The surface this nanobody covers, on a cytoplasmic protein from Streptomyces, is mostly helical, with a little strand and loop at its edges. It mixes nonpolar side chains with histidines and acidic groups. All structures and changes in binding described here are predicted by computation, and none is measured.

Target: MNPDDVAAYALDLPEVSEEEPWGPHRPVYKTRGKIFATLAAANTSQPDRLSVKCASALALHLYEQYPAVRPGYGYQGPRWHWITIHLDGTVPDDELAEMISHSWQCVVDGLPGRTAHHRP

Starting nanobody: DVQLQESGGGLVQAGGSLRLSCAASGSISSFFFLGWWRQAPGKEREFVARILFITKTRLADSVKGRFTISIDSAENTLALQMNRLKPEDTAVYYCFAVNFMAYWGQGTQVTVSS

Structure prediction before any mutation:
Amino acid sequence: MNPDDVAAYALDLPEVSEEEPWGPHRPVYKTRGKIFATLAAANTSQPDRLSVKCASALALHLYEQYPAVRPGYGYQGPRWHWITIHLDGTVPDDELAEMISHSWQCVVDGLPGRTAHHRP
Amino acid sequence: DVQLQESGGGLVQAGGSLRLSCAASGSISSFFFLGWWRQAPGKEREFVARILFITKTRLADSVKGRFTISIDSAENTLALQMNRLKPEDTAVYYCFAVNFMAYWGQGTQVTVSS
């Protein structure tokens, strides 16, 4: 998936909007007021990149599976981390799509009201 | 607290087949990552196969074409079908599952005689 494919996939998820708070080459994708994906355009030093939220334990195993998957910058809660994925073709398109959906679901399910729901 | 229980290990002749199963105390489809690792005596634990997001499979190069990983939703198990077994497949096989925590099974011995 190239950046346009990523943007199309993210925008097809429920309640998603695109914003460009840092200019036209760094869009963010939000649902319910929270960012779940960001794109950064390639430059002379780095390829096109996607950053998404990922369950912390899952992230550790994705780093082992793919050199293109790296720890992201910025703090998240103890159960979720930002990861950065280089869009170099080494992560299969269908897995990359699922990582975007996982991040979207993380925001939807991880909002404070969800984790506060009563458990029997 | 999730518990994982492997079954289906044993002794088999080279060229034979075994099917490993891993039962979870909770719903198997609640995990983001499900897999099998193995450890031979004196070696580090090594990756065998995994399912990511229920449907996205990957196998180690050494087992591609011989092993198949799957989820049996009706039985609530993760399975590893192992065909054309070789002596180098001899190891303890561990089930592994990840949601917000990581869980390991206790392992099942697979021994492939020549």
């Amino acid at each position: 998936m190239n950046p346009d494919d990523v943007a199309a996939y993210a925008l097809d998820l429920p309640e998603v909007s695109e914003e460009e708070p840092w200019g036209p080459h760094r869009p963010v994708y939000k649902t319910r007021g929270k960012i779940f994906a960001t794109l950064a355009a390639a430059n002379t030093s780095q390829p096109d990149r996607l950053s998404v939220k990922c369950a912390s334990a899952l992230a550790l195993h994705l780093y082992e599976q793919y050199p293109a998957v790296r720890p992201g910058y910025g703090y998240q809660g103890p159960r979720w981390h930002w990861i950065t994925i280089h869009l170099d073709g080494t992560v299969p398109d269908d897995e990359l799509a699922e990582m975007i959906s996982h991040s979207w679901q993380c925001v939807v399910d991880g909002l404070p009201g969800r984790t506060a729901h009563h458990r029997p | 607290d999730v518990q994982l229980q492997e079954s289906g290990g044993g002794l088999v002749q080279a060229g034979g087949s075994l099917r490993l199963s891993c039962a979870a105390s909770g719903s198997i489809s609640s995990f983001f990552f499900l897999g099998w690792w193995r450890q031979a005596p004196g070696k580090e634990r090594e990756f065998v196969a995994r399912i990511l997001f229920i449907t996205k499979t990957r196998l180690a190069d050494s087992v591609k074409g011989r092993f198949t990983i799957s989820i049996d939703s009706a039985e609530n198990t993760l399975a590893l079908q192992m065909n054309r077994l070789k002596p180098e497949d001899t190891a303890v096989y561990y089930c592994f599952a990840v949601n917000f925590m990581a869980y390991w099974g206790q392992g099942t011995q697979v021994t492939v005689s020549s």

Numbering runs sequentially along each chain, without an antibody scheme. Each variant is compared with the parent sequence, the best design up to that point.

## L52A/F53V/T57S

In the binder's CDR2, Leu52 packs against target Leu62 and Glu95, Phe53 covers Leu58, Glu98, Met99 and His102, and Thr57 grazes Glu95. For this variant, the predicted strength of binding shrinks sharply. No reliable pose emerges, perhaps because smaller side chains leave the nonpolar patch unfilled.

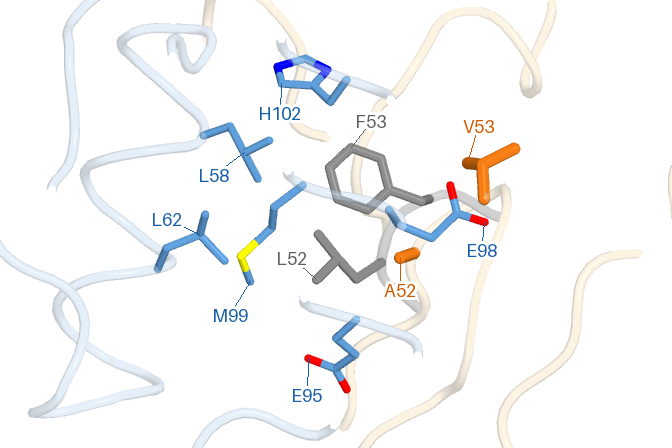
F53V and L52A overlaid on the parent's pose near target Leu58, Leu62 and Met99, with old side chains gray, new ones orange and target residues blue. Throughout, dashed lines are the polar contacts of just the one model drawn; the text counts only contacts that most of the models share.

## F53K

Binder Phe53, lying across target Leu58 and Met99, now changes alone. Predicted binding with F53K worsens. The placement is uncertain, but lysine probably substitutes poorly for a ring in this largely nonpolar setting.

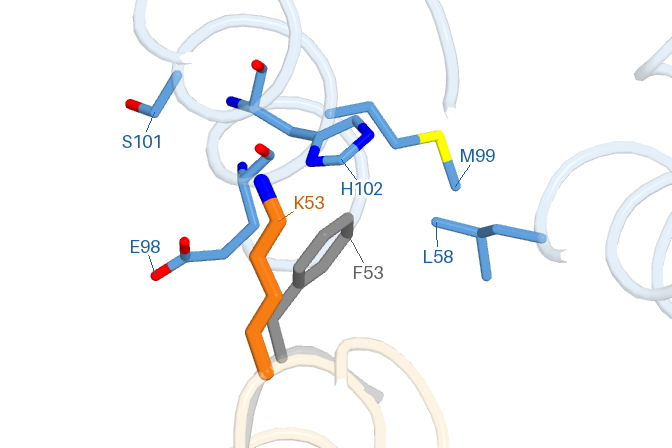
F53K overlaid on the parent's pose, near target Leu58, Met99 and His102.

## F33P/F100D

Phe33 in CDR1 touches target Leu58 and His61, while Phe100 in CDR3 touches Ala55, Arg79 and Trp80. With these swaps introduced, computed affinity falls steeply. The model settles on no pose, and losing either ring could be responsible.

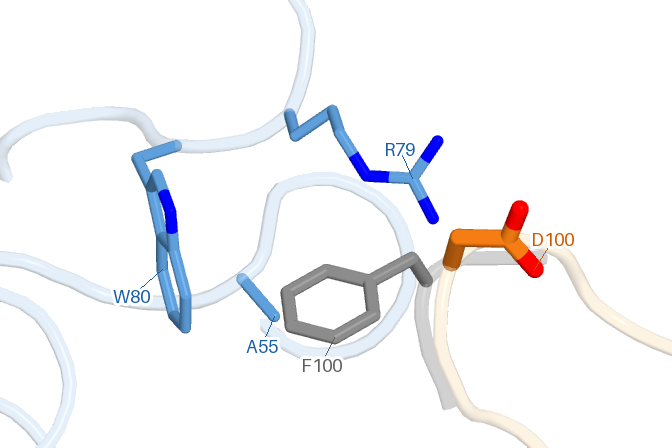
F100D overlaid on the parent's pose, near target Ala55, Arg79 and Trp80.

## K56A/R58L/F100Y

Binder Lys56 forms a salt bridge with target Asp94, Arg58 brushes Gln65 and Tyr66, and Phe100 rests on Ala55, Arg79 and Trp80. In the model, this variant plausibly binds better, and it becomes the parent sequence.

Tyr100 hydrogen-bonds to target Asp109 and packs on Cys106. Ala56 touches target Glu95, and the binder's Leu58 meets Gln65. The new hydroxyl may help by pairing with a carboxylate, though no swap is isolated.

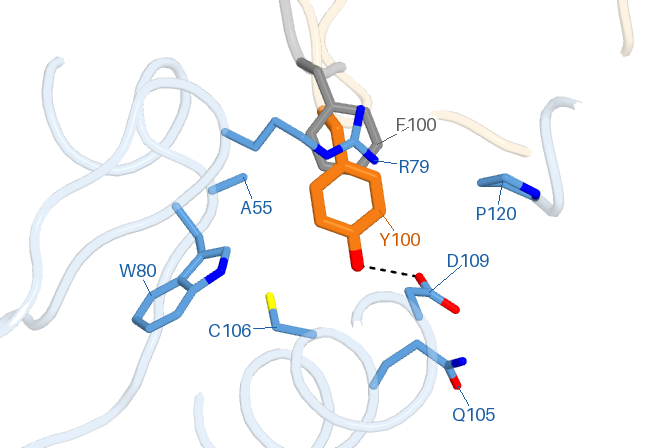
F100Y with target Ala55, Arg79, Cys106 and Asp109.

## T55G

Thr55 in CDR2 has no steady contact with the target. Introducing T55G increases predicted affinity, and the swap is kept.

The pose shifts: Gly55 makes a backbone hydrogen bond to target Glu98, and binder Phe53 stops packing on target Leu58 and Glu98. Glycine's flexibility probably lets the loop present its backbone to the carboxylate.

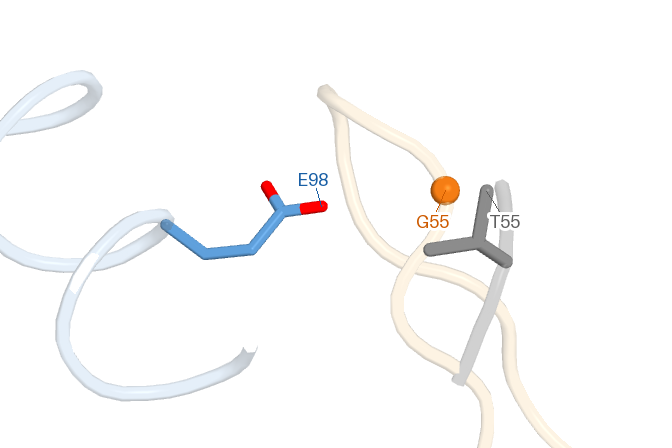
T55G beside target Glu98.

## G55Y/N99D/Y100F

Binder Gly55 bonds to target Glu98, Asn99 grazes Ala55, and Tyr100 bonds to Asp109. For this variant, modelled binding weakens greatly. There is no dependable pose to inspect, but crowding the CDR2 loop and removing the hydroxyl are both possible costs.

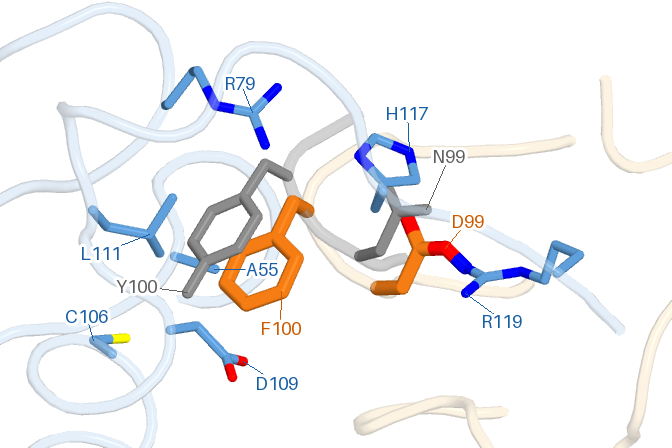
Y100F and N99D near target Ala55, Arg79 and Asp109.

## F33Y/A56Y/Y100R

Binder Phe33 packs on target Leu58 and His61, Ala56 nestles against Asp94, Glu95 and Glu98, and Tyr100 reaches Asp109. Predicted binding with these swaps worsens markedly. The pose is unresolved; tyrosine may be too bulky at 56, or arginine unable to reproduce the ring's packing at 100.

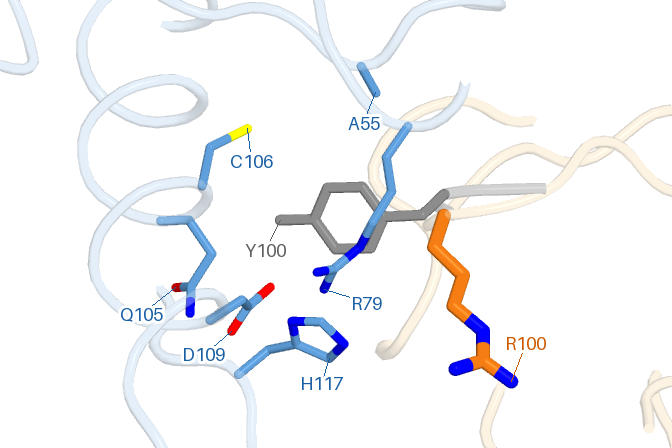
Y100R overlaid on the parent's pose, near target Arg79, Cys106 and Asp109.

## F32I/R50K

Binder Phe32 touches target Ala55 and His102, while Arg50 bonds to His61 and forms a salt bridge with Glu95. With both replaced, computed affinity drops heavily, and no trustworthy pose remains. Lysine keeps the charge, so arginine's broader hydrogen-bonding group, or the ring at 32, may be what is missed.

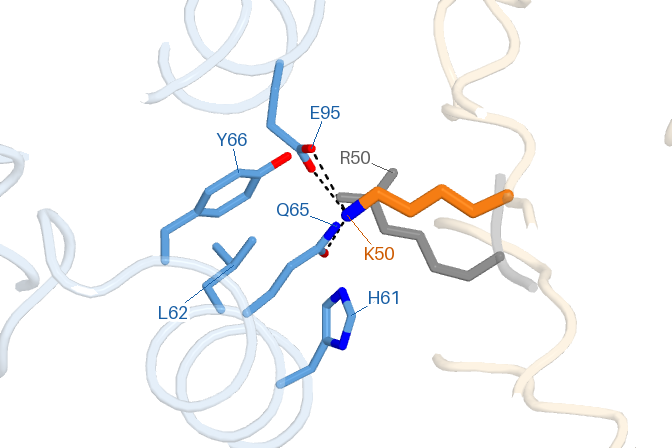
R50K near target His61, Gln65 and Glu95.

## I54L/V98I

Binder Ile54 packs on target Glu98 and bonds to it through the backbone, while Val98 in CDR3 touches target Ala57. The modelled variant plausibly binds better, so both swaps carry forward.

The new residues keep those contacts. Binder Arg50 switches from target His61 to Gln65, and binder Phe96 packs on His61. A subtle improvement in fit is possible, but the contacts reveal no clear cause.

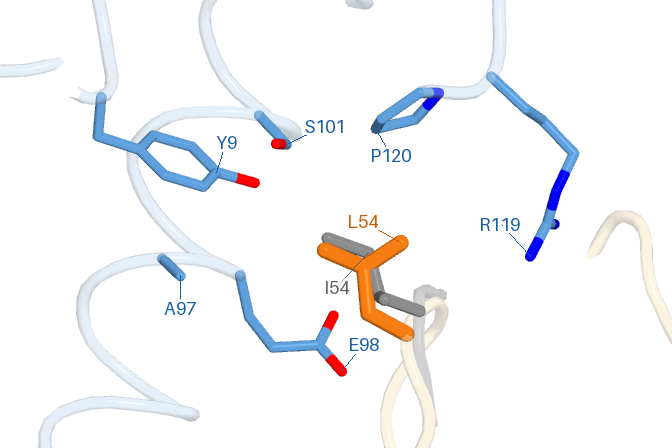
I54L with target Ala97, Glu98 and Ser101.

## F53T/G55T/I98M

Binder Phe53 and Gly55 make backbone bonds to target Glu98, Phe53 also touches Arg119, and Ile98 rests on Ala57. Introducing these swaps greatly decreases predicted affinity.

Both threonines hydrogen-bond to target Glu98, and Met98 adds contact with target Leu58, but binder Phe32, Trp37 and Arg50 each lose a contact. Side-chain bonds may be a poor exchange for backbone ones here.

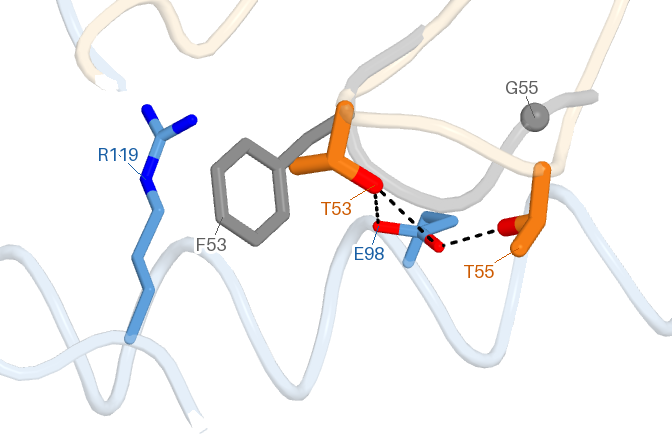
F53T and G55T with target Glu98 and Arg119.

## L52G/A56N/Y100F

Binder Leu52 and Ala56 pack on target Glu98, with Ala56 also touching Asp94 and Glu95; Tyr100 bonds to Asp109. For this variant, the expected strength of binding shrinks substantially.

Asn56 adds a bond to target Glu98, but Gly52 scarcely reaches it, and Phe100 loses Asp109 and Ala55. The lost packing and hydroxyl probably outweigh the gain.

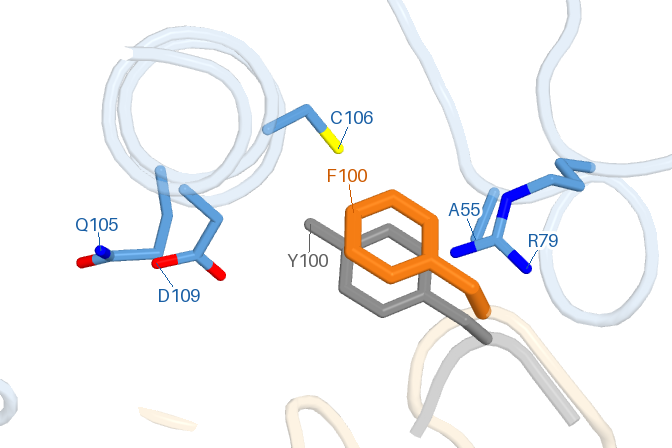
Y100F with target Arg79, Cys106 and Asp109.

## L52W/F53K/T57I

Binder Leu52 rests on target Glu98, Phe53 contacts Glu98 and Arg119, and Thr57 skims Glu95. Predicted binding with these swaps holds about level, and the parent sequence stays.

Trp52 spreads across target Leu58, Leu62 and Met99 and bonds to Glu95. Lys53 lacks the backbone bond to Glu98, and Ile57 only brushes Asp94. Gains and losses may cancel.

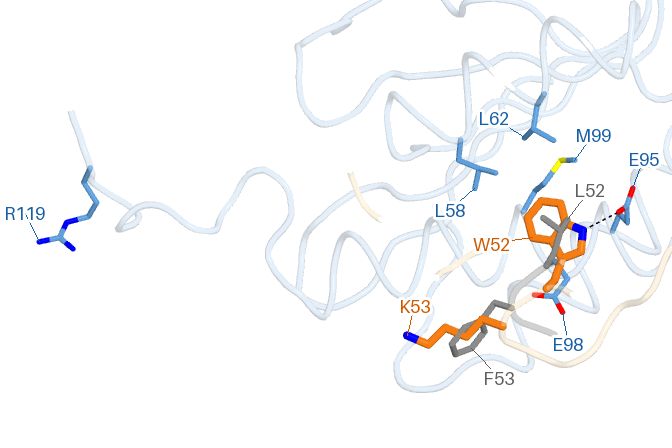
L52W and F53K with target Leu58, Leu62, Glu95 and Glu98.

## F53K/T57I/M101N

Binder Phe53 and Thr57 have the contacts just described, and Met101 in CDR3 has no steady partner. With these swaps introduced, computed affinity rises, giving a new parent sequence.

Lys53 keeps the backbone bond to target Glu98, Ile57 grazes Glu95, Asn101 grazes Arg79, and binder Tyr100 gains Leu111. F53K alone was unfavorable earlier, when the ring covered the target's nonpolar patch. The shifted pose may now tolerate a positive charge near acidic residues, though no single swap can be credited.

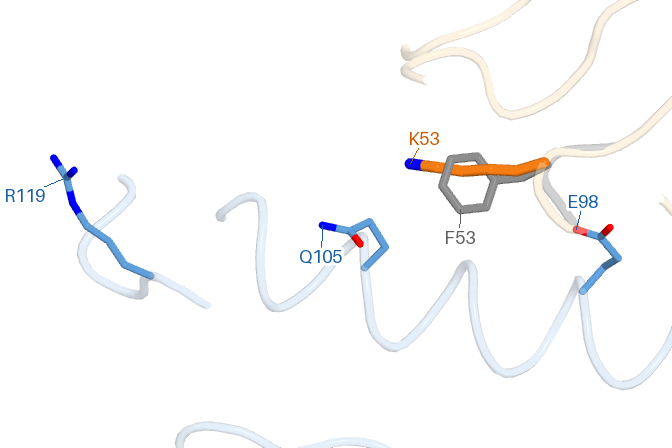
F53K with target Glu98, Gln105 and Arg119.

## R50I

Binder Arg50 hydrogen-bonds to target Gln65 and pairs with Glu95. With this swap alone, the modelled binder plausibly binds far worse. No pose is convincing; isoleucine can form neither interaction, suggesting that arginine anchors this region.

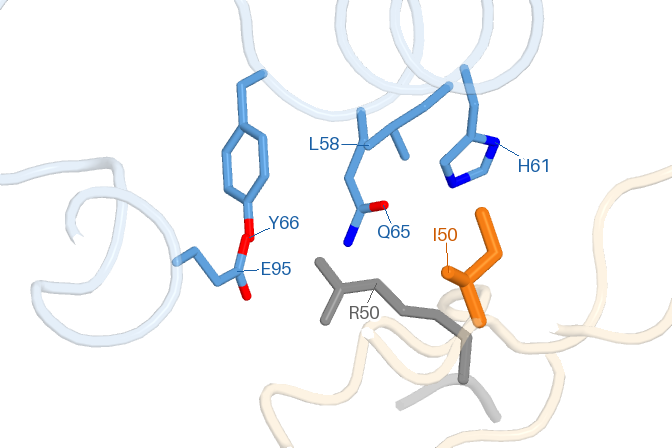
R50I near target Gln65, Tyr66 and Glu95.

## R50L/L52K/A56L

Binder Arg50 holds target Gln65 and Glu95, Leu52 touches Glu98, and Ala56 sits against Asp94, Glu95 and Glu98. Introducing these swaps sharply decreases predicted affinity. The complex cannot be placed reliably, and losing arginine may be explanation enough.

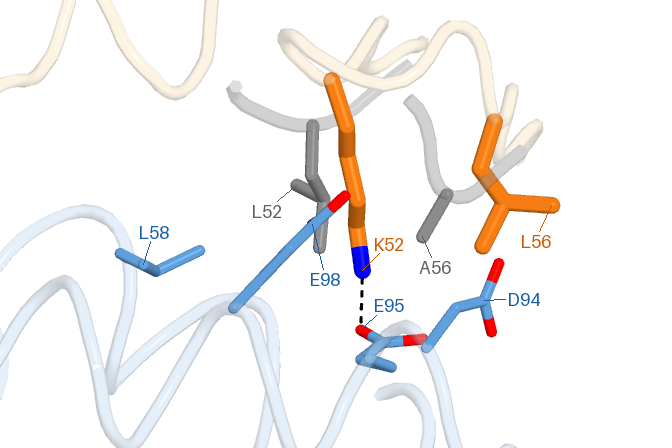
A56L and L52K near target Asp94, Glu95 and Glu98.

## F32V/R50F/A56P

Binder Phe32 packs on target Ala55 and His102, Arg50 pairs with Glu95, and Ala56 makes a backbone bond to Glu98. For this variant, modelled binding weakens severely, again without a secure pose. Besides the missing ring and charge, proline has no backbone NH to offer a carboxylate.

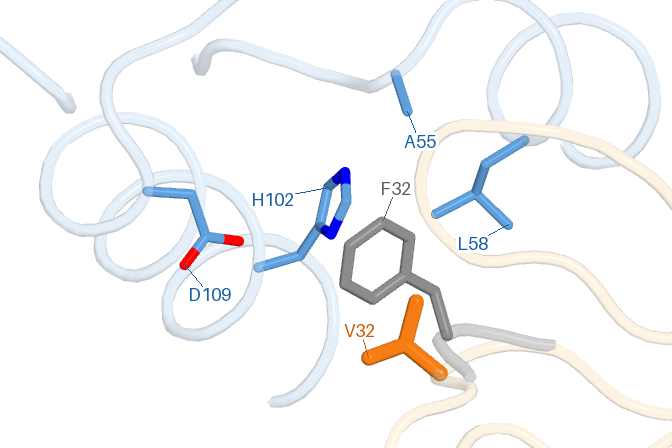
F32V overlaid on the parent's pose, near target Ala55, Leu58 and His102.

## L34M/L52F/N99D

Binder Leu34 has no steady contact, Leu52 touches target Glu98, and Asn99 grazes Ala55. Predicted binding with these swaps worsens.

Met34 and Asp99 add no contacts. Phe52 gains target Leu58 and Glu95, but binder Lys53 loses its bond to Glu98, and Arg50 trades Gln65 for His61. The larger ring may unsettle its neighbors.

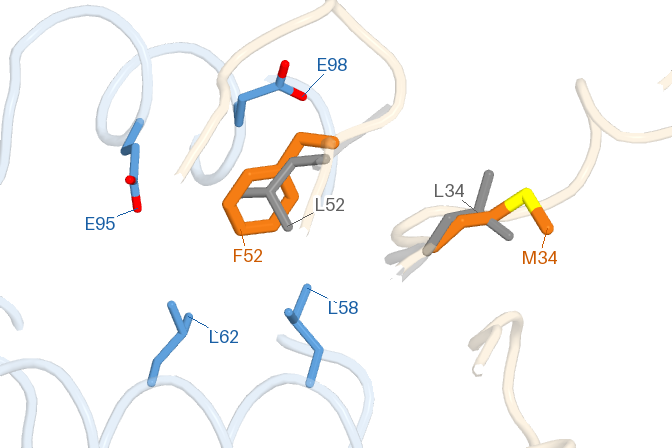
L52F and L34M with target Leu58, Glu95 and Glu98.

## L52F/K53T/G55Y

Binder Leu52 packs on target Glu98, to which Lys53 and Gly55 make backbone bonds. With all three replaced, computed affinity falls steeply.

Phe52 again reaches target Leu58 and Glu95, but binder positions 53, 54 and 55 all lose their bonds to Glu98. Extra packing apparently cannot compensate for disturbing this loop.

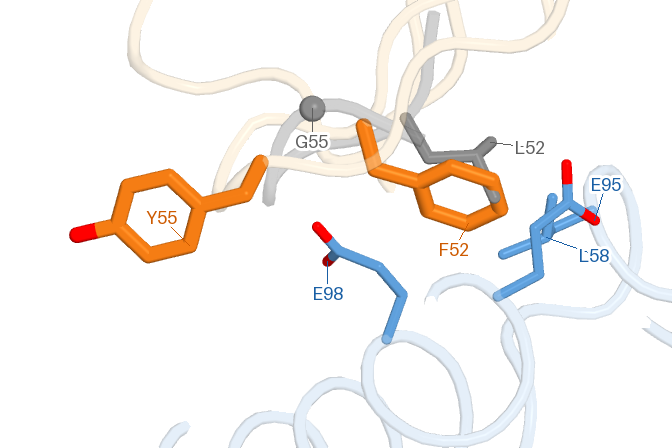
L52F and G55Y with target Leu58, Glu95 and Glu98.

## What the target wants

The best design overall carries F53K/I54L/T55G/K56A/T57I/R58L/V98I/F100Y/M101N. It is predicted to bind far better than the starting nanobody, with a confidently modelled interface.

Final sequence: DVQLQESGGGLVQAGGSLRLSCAASGSISSFFFLGWWRQAPGKEREFVARILKLGAILLADSVKGRFTISIDSAENTLALQMNRLKPEDTAVYYCFAINYNAYWGQGTQVTVSS

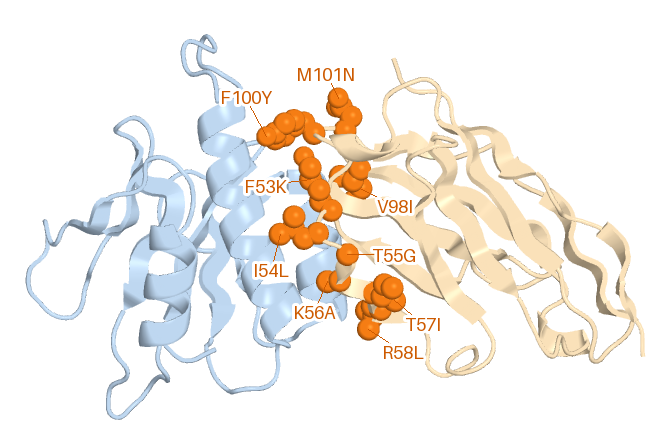
The final complex, with the target pale blue, the binder pale orange and side chains that differ from the start as orange spheres.

The predictions favor a CDR2 whose backbone, from 53 to 56, hydrogen-bonds to target Glu98. Glycine at 55 has direct support, while small Ala56 and Leu52 fit the arrangement. Arg50 also has direct support, linking target Gln65 and Glu95.

Elsewhere, the models favor aromatic and aliphatic packing. Binder Phe32 covers target Ala55 and His102, while Phe33, framework Trp37, Phe96 and Ile98 gather around target His61, with Phe33 and Ile98 also on Leu58. Tyr100 offers both a ring for target Cys106 and Leu111 and a hydroxyl for Asp109. The evidence for these positions comes from contacts and combined swaps, so it is less certain.

The predictions argue against replacing Arg50, enlarging 55 or 56, removing the CDR1 rings or the Tyr100 hydroxyl, and adding bulk at 52 at the expense of the backbone bonds to target Glu98.